# Tuning a minibinder against TsaE

A tyrosine in a loop, followed by two leucines, marks the site studied here on TsaE, a tRNA threonylcarbamoyladenosine biosynthesis protein from Oomycota. The binder is a miniprotein of 78 residues. All structures and binding effects come from building and assessing computer models, and none is measured.

Target sequence: MEQLGARVAGQCRRGDVIFLKGDLGCGKTCFARGFIRERTQNAAMQVTSPTYLLVNTYEQSESTCIYHVDLYRLESVGEQDMAALGLVDAFTNGLSLVEWSERLDEASVPSERLDVQITYDDDDDSVRYVSLHPFGPRWTSESAH

Starting binder: QVKFKIEKDGKILTATFDVTPESLEKVKEVLKNHPRILARVKQTPKGTPRLSLSASNPESFPEIIELIKEVIKVAESN

Here is the predicted structure of the unmutated complex.
């Protein structure tokens, strides 16, 4: 999972938004760890789910900031919440990894995004399947992975 | 000593704190009691986390003011 996160990170640019979808404990945070470690070039970076903090921002001195978002504890996220969390700017100028994106109001869902769906194997819970679902022209041209 | 500032932008009130990793862990426990308050953390290259707490609705302003006081207390106890 971390290696896949690192591979996706190598293909990202400013303004990219990635939705991490799947059941609790399926590997969303492991994907995020690989992504953040690759982008920051720090293999020892500690990355945990934001949980009650909602947004962890990883700042780089000359690189785009990475926003690791977990919306689990919110019932819904509307326009005022987006502004208060800094997500309008994050989705425009940063690299965003969003866990529990289903909490976003429809109007707050970016039209250009990559959905990473992680599912368990029915017979072996040590096996994971990952599907990549591109949305919008940013992801639908040469980015088939 | 805890450095912080409070900003208001329209209907959004935000308090920003420079905290230690240890204080941040204690603040997470306090945040469990305040589900309406929006929290975010910036991890900096210098290793000093910056915590931001926001109320996105004026009805939550009394609650965030009380939370700010509690965060200062927790952060100063280190």

In the starting model, the binder's third strand pairs with target Leu53 through Glu59, and binder Leu38 sits among target Leu54, Leu74, Asp81 and Leu85. The binder's first helix lies against target Tyr52 and Leu53, while the loop after it hydrogen-bonds to target Arg73. Each mutant is built on, and compared with, the best design so far, called the template. All edits are in the binder.

## 1. P21E/T44K/P45L

P21E/T44K/P45L is predicted to boost binding and becomes the template. Binder Thr44 and Pro45 only graze target Glu59, whereas Lys44 rests against it, and Leu45 hydrogen-bonds to it through the backbone and also contacts target Gln60 and Ser61. Unlike proline, leucine has a backbone NH to donate, which may help extend the interface. Position 21 has no steady contact either way.

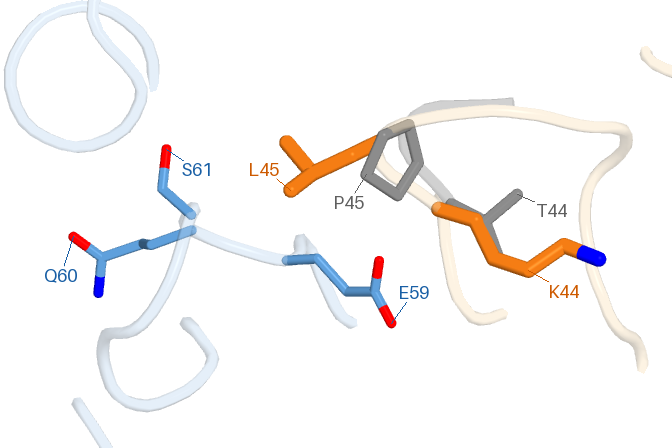
P45L and T44K beside target Glu59, Gln60 and Ser61, with old side chains gray, new ones orange and target residues blue. In every panel, a dashed line is a polar contact in that particular model; the text goes by what most predictions agree on, which may be fewer bonds.

## 2. K28R/L45F

With K28R/L45F the modelled interface deteriorates, so the template stays. Binder Arg28 keeps its contact with target Leu53 and adds a hydrogen bond to target Thr48. However, Phe45 loses its hold on target Glu59, and binder Arg40 loses a hydrogen bond to the backbone of target Leu85. These losses plausibly outweigh the gain.

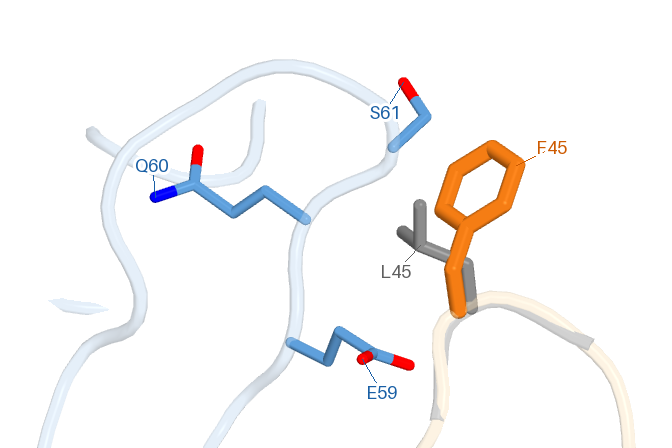
L45F with target Glu59, Gln60 and Ser61.

## 3. I12F/L38M/V41K/K42N

I12F/L38M/V41K/K42N is expected to be a weaker binder and is dropped. No reliable pose emerges, so only the old contacts offer clues. Binder Ile12, Leu38 and Val41 all meet nonpolar target residues, and Lys42 forms a salt bridge with target Glu59. Placing a charged Lys41 against target Leu53 is one possible cost.

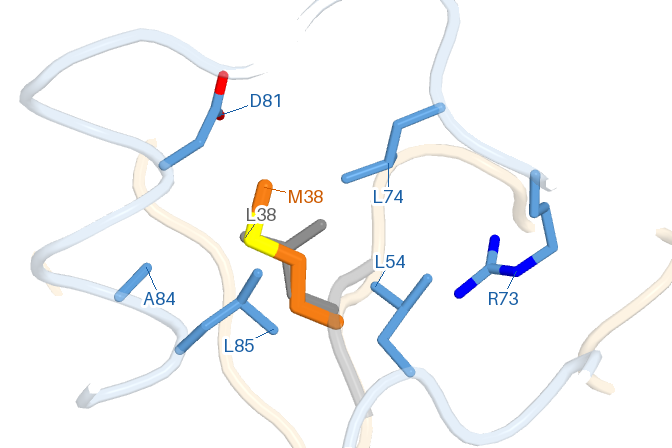
L38M amid target Leu54, Leu74, Asp81 and Leu85.

## 4. L31A/K42E/L45Q

L31A/K42E/L45Q is predicted to be severely damaging and is discarded. The model cannot place it with confidence. Binder Glu42 might repel target Glu59, its former salt-bridge partner, while Gln45 replaces a well-seated leucine and Ala31 shortens a side chain near target Leu53.

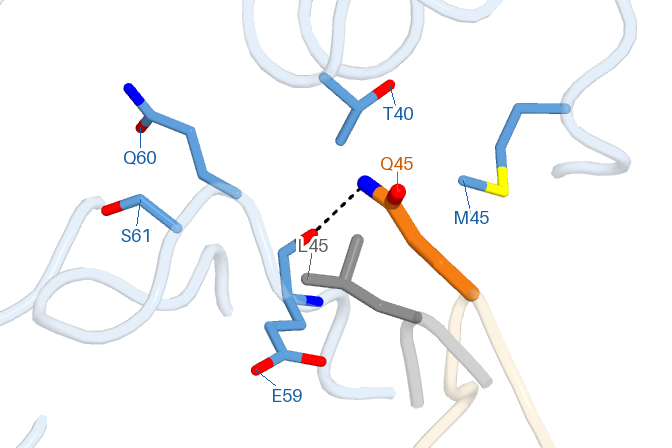
L45Q near target Glu59, Gln60 and Ser61.

## 5. S23A/K28E/K42V/Q43F

S23A/K28E/K42V/Q43F is expected to enhance affinity and takes over as the template. Binder Phe43 keeps the backbone pairing and the contact with target Tyr58, and adds target Asn56. Glu28 now reaches target Tyr52 as well as Leu53, while position 23 has no steady partner. Val42, a residue well suited to strands, still meets target Thr57 and Glu59.

Broader packing seems to compensate for the lost salt bridge and for a lost hydrogen bond from binder Ser54 to target Ala84.

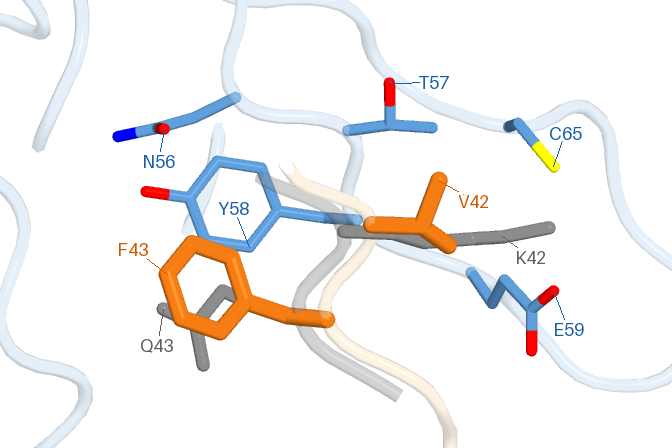
Q43F and K42V along target Asn56, Thr57, Tyr58 and Glu59.

## 6. I12V/H34I/L38I/A39G

I12V/H34I/L38I/A39G is predicted to diminish binding sharply and is not kept. Binder Ile38 retains only target Leu54 from the leucine's pocket, Gly39 loosens from target Leu53, and Val12 loses target Ala83 and Ala84. Position 34 remains marginal. Binder Arg40 also loses its hydrogen bonds to target Leu53 and Leu85, and Ser56 its packing against target Gln80. Smaller or differently branched side chains apparently leave this surface poorly filled.

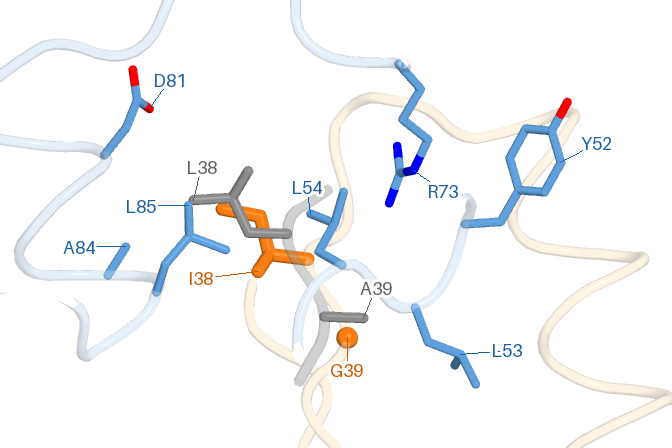
L38I and A39G with target Leu53, Leu54, Asp81 and Leu85.

## 7. E28F/K32F/R40L

For E28F/K32F/R40L, a far weaker binder is expected, and the template stands. There is no trustworthy pose to inspect. Leu40 cannot make arginine's side-chain hydrogen bond to the backbone of target Leu85, and the new phenylalanines may crowd target Tyr52.

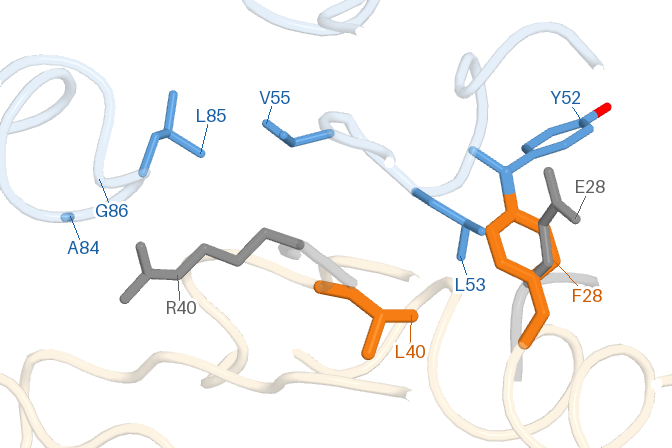
R40L and E28F with target Tyr52, Leu53, Val55 and Leu85.

## 8. F43H/S56V

F43H/S56V is predicted to be tolerated, with no clear gain, and is not adopted. Binder His43 reproduces the phenylalanine's contacts, suggesting that another flat ring can lie against target Asn56 and Tyr58. Val56 stays against target Gln80 but gives up serine's hydrogen bond to target Asp81, and binder Ile12 slips off target Ala83.

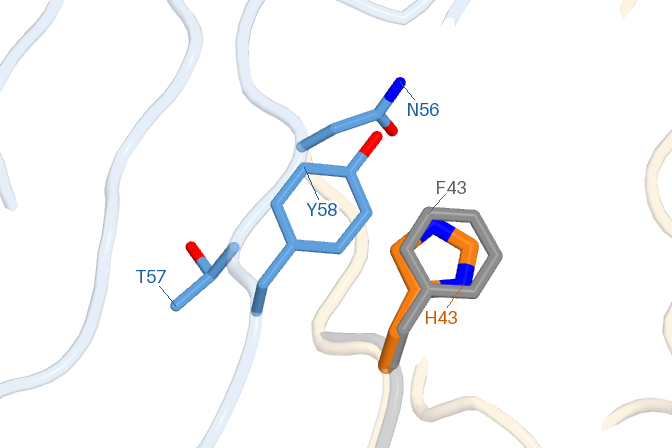
F43H beside target Asn56, Thr57 and Tyr58.

## 9. E28I/S56A

E28I/S56A is expected to reduce affinity and is set aside. Binder Ile28 keeps target Leu53 but loses Tyr52, and Ala56 only brushes target Gln80 and Asp81. Valine also lacks the serine hydroxyl yet holds on to Gln80, so any cost at position 56 may reflect alanine's small size.

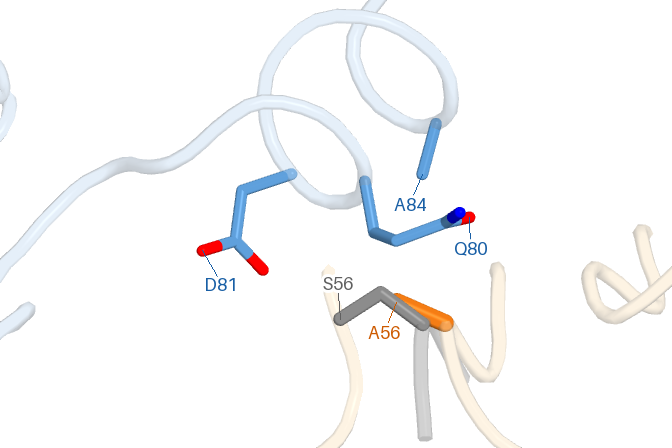
S56A facing target Gln80, Asp81 and Ala84.

## 10. L38N/A39L

L38N/A39L is predicted to be highly damaging and goes no further. Its pose is too uncertain to read. Binder Asn38 would bring a polar amide into a leucine-lined target pocket, and Leu39 may be too large where alanine fits against target Leu53.

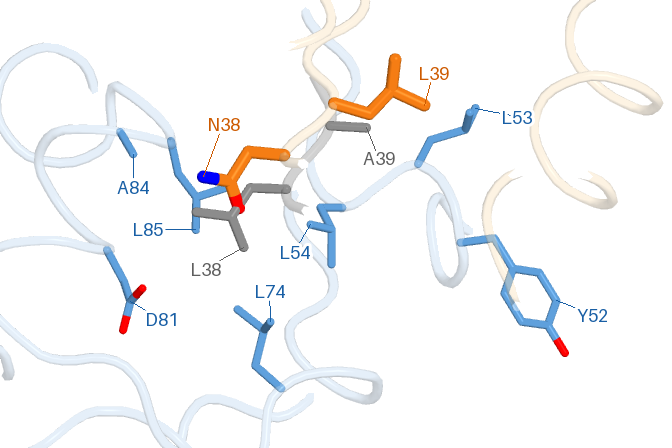
L38N and A39L among target Leu53, Leu54, Leu74 and Leu85.

## 11. I37L/L38V/F43M

The modelled interface deteriorates greatly with I37L/L38V/F43M, leaving the template in place. No dependable pose is found. Binder Val38 may be too short to span the pocket, Met43 removes the ring beside target Tyr58, and Leu37 could disturb a backbone hydrogen bond to target Arg73.

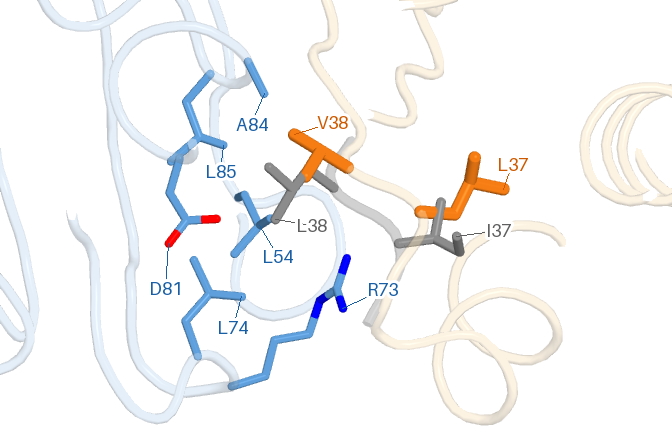
L38V and I37L with target Leu54, Arg73, Leu74 and Leu85.

## 12. I12T/E28S/S54W/S56A

I12T/E28S/S54W/S56A is expected to be a much weaker binder and is rejected. The model settles on no convincing arrangement. Binder Ser28 and Ala56 shorten side chains that meet target Tyr52 and Gln80, respectively. Near target Ala84, Thr12 adds polarity and Trp54 adds considerable bulk, and any of these could contribute.

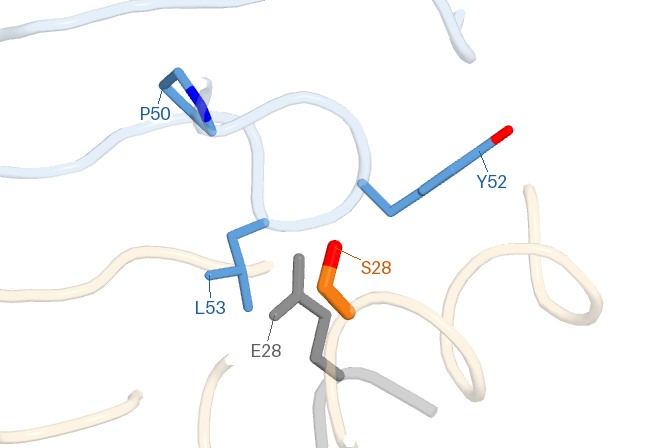
E28S near target Pro50, Tyr52 and Leu53.

## 13. E22R/S56V

E22R/S56V is predicted to be advantageous and becomes the template. As in mutant 8, binder Val56 keeps target Gln80 without bonding to Asp81, and binder Ile12 loses target Ala83. This time binder Leu31 gains a contact with target Tyr52. Position 22 has no steady partner before or after, and S56V brought no gain alongside F43H, so the source of the benefit is unclear.

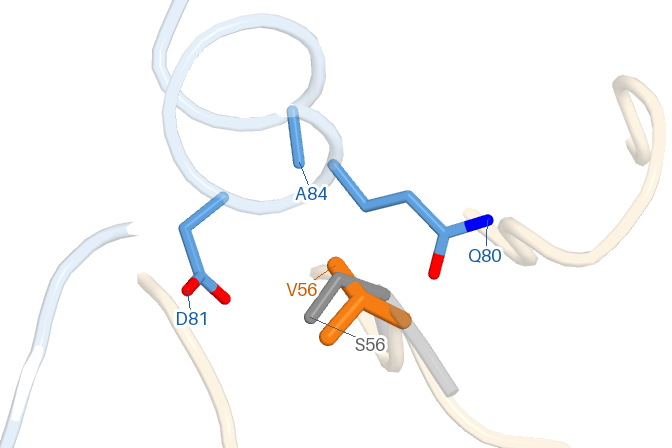
S56V facing target Gln80, Asp81 and Ala84.

## 14. H34Y/F61Y

With H34Y/F61Y the modelled interface improves, and both edits carry forward. Binder Tyr34 only skims target Arg73, as the histidine did, and position 61 in the second helix has no lasting target contact. The contacts do not explain the gain.

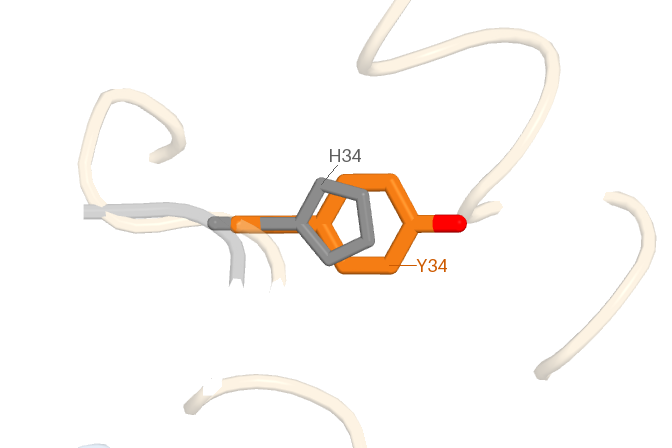
H34Y, with no target residue close enough to be drawn.

## 15. E28F/P35E/R40L/F43Y

E28F/P35E/R40L/F43Y is predicted to diminish binding greatly and is abandoned. Like mutant 7, which shares E28F and R40L, it yields no reliable pose. That casts suspicion on the pair without separating them. Binder Glu35 could also loosen the loop that bonds to target Arg73, while Tyr43 adds a hydroxyl to the ring beside target Tyr58.

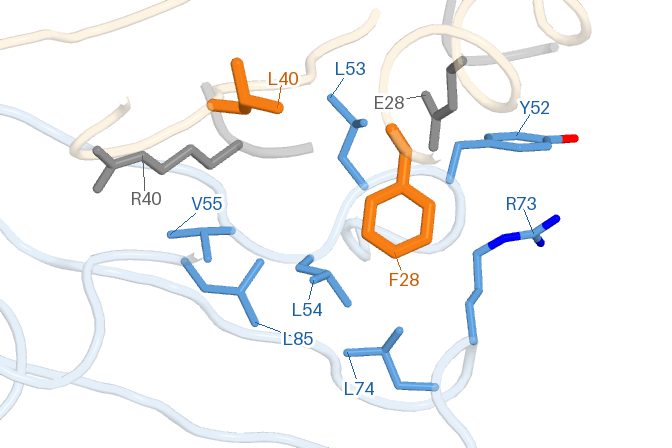
R40L and E28F with target Tyr52, Leu53, Val55 and Leu85.

## 16. I64L/K73E

I64L/K73E is expected to leave affinity about the same, and the template is retained. Both positions lie in the binder's second helix and make no steady target contact before or after, which fits the neutral result.

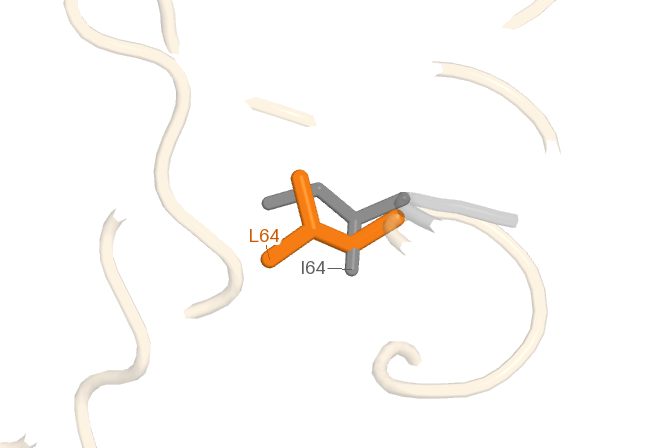
I64L, with no target residue near enough to be shown.

## 17. F4Y/K11D/T48E/N57K

F4Y/K11D/T48E/N57K is predicted to boost binding and becomes the template. These binder loop positions have no steady target contact, old or new. Elsewhere, binder Arg40 regains its backbone pairing with target Leu53, which had lapsed in the previous template. The edits may help indirectly by settling the strand, though none can be singled out.

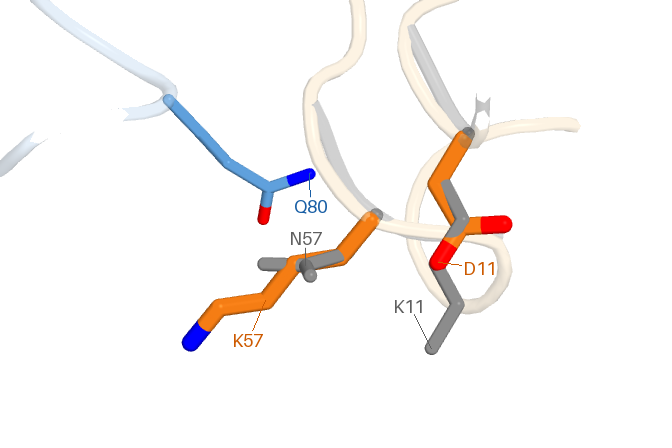
K11D and N57K, with target Gln80.

## 18. V41S/F43E/K44T

V41S/F43E/K44T is expected to reduce affinity steeply and is not carried forward. The backbone pairing at binder positions 41 and 43 survives, but Ser41 loses target Leu53, Glu43 loses target Asn56, and Thr44 hardly reaches target Glu59. Binder Glu28 also leaves target Tyr52.

There are gains: Ser41 hydrogen-bonds to target Asn56, binder Arg50 forms a salt bridge with target Glu59, and binder Leu24 meets target Leu53. They apparently cannot replace the lost packing.

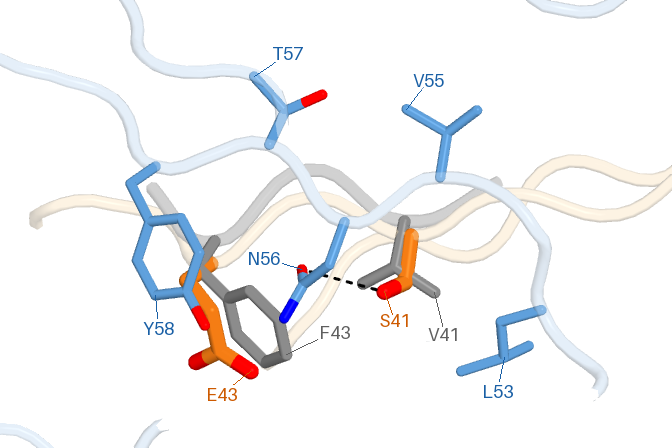
F43E and V41S along target Leu53, Val55, Asn56, Thr57 and Tyr58.

## 19. Q1P/Y34H/V42K/K44T

Q1P/Y34H/V42K/K44T is predicted to be strongly damaging, so the template is unchanged. Binder Lys42 restores the salt bridge with target Glu59, but Thr44 again makes only glancing contact with that residue. Positions 1 and 34 remain at most peripheral. Sharing K44T with mutant 18 suggests that Lys44 matters, although these small contact changes do not fully explain so large a drop.

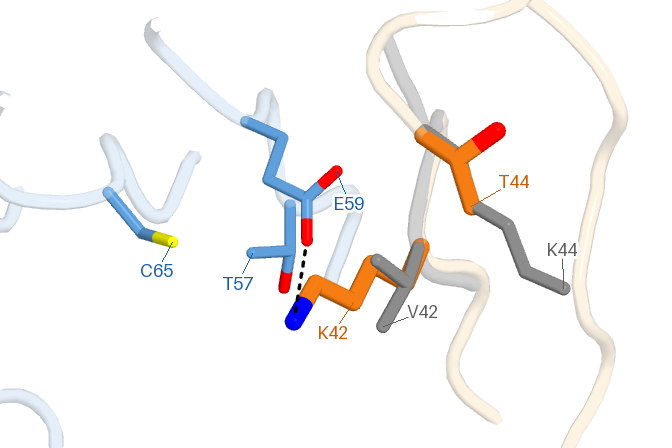
V42K and K44T beside target Thr57 and Glu59.

## The resulting design

The best design is mutant 17, which combines the edits of mutants 1, 5, 13, 14 and 17. It has a confidently modelled interface and is predicted to bind far better than the starting design.

Final binder: QVKYKIEKDGDILTATFDVTERALEKVEEVLKNYPRILARVVFKLKGEPRLSLSAVKPESYPEIIELIKEVIKVAESN

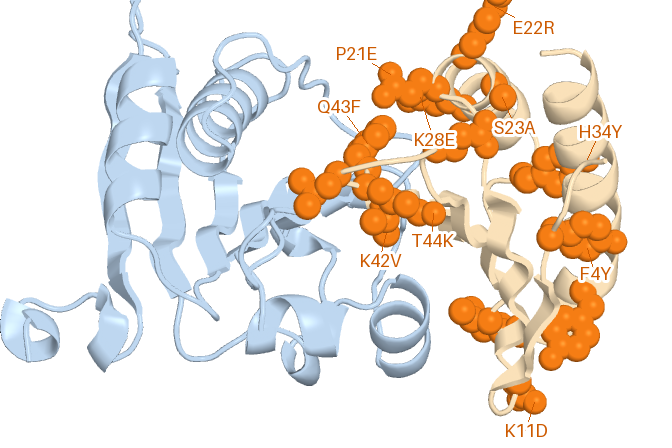
The whole final complex, with the target pale blue, the binder pale orange and side chains that differ from the start as orange spheres.

## What this target wants from a binder

The predictions favor a binder strand paired with target Leu53 through Glu59 and supported by close side-chain packing. Since edits always came in groups, each preference is an inference.

On the binder, the models favor Leu38 in the pocket of target Leu54, Leu74, Asp81 and Leu85, as every mutant replacing it fares worse. They favor small, nonpolar Ala39 and Val41 against target Leu53, and Arg40 reaching the backbone of target Leu85. Further along come Val42 and a ring at 43, preferably phenylalanine, against target Asn56 and Tyr58. Long Lys44 and aliphatic Leu45 then engage target Glu59.

Around the strand, the favored binder has Glu28, Leu31 and Lys32 against target Tyr52, and the backbones of Pro35 and Ile37 bonded to target Arg73. Its Ile12 and Val56 cover target Gln80, with Ile12 also meeting Ala84.

The predictions argue against polar residues at binder positions 38 and 41, shortening 44 to threonine or 56 to alanine, and combining Phe28 with Leu40. They also discourage trading packing for a salt bridge to target Glu59.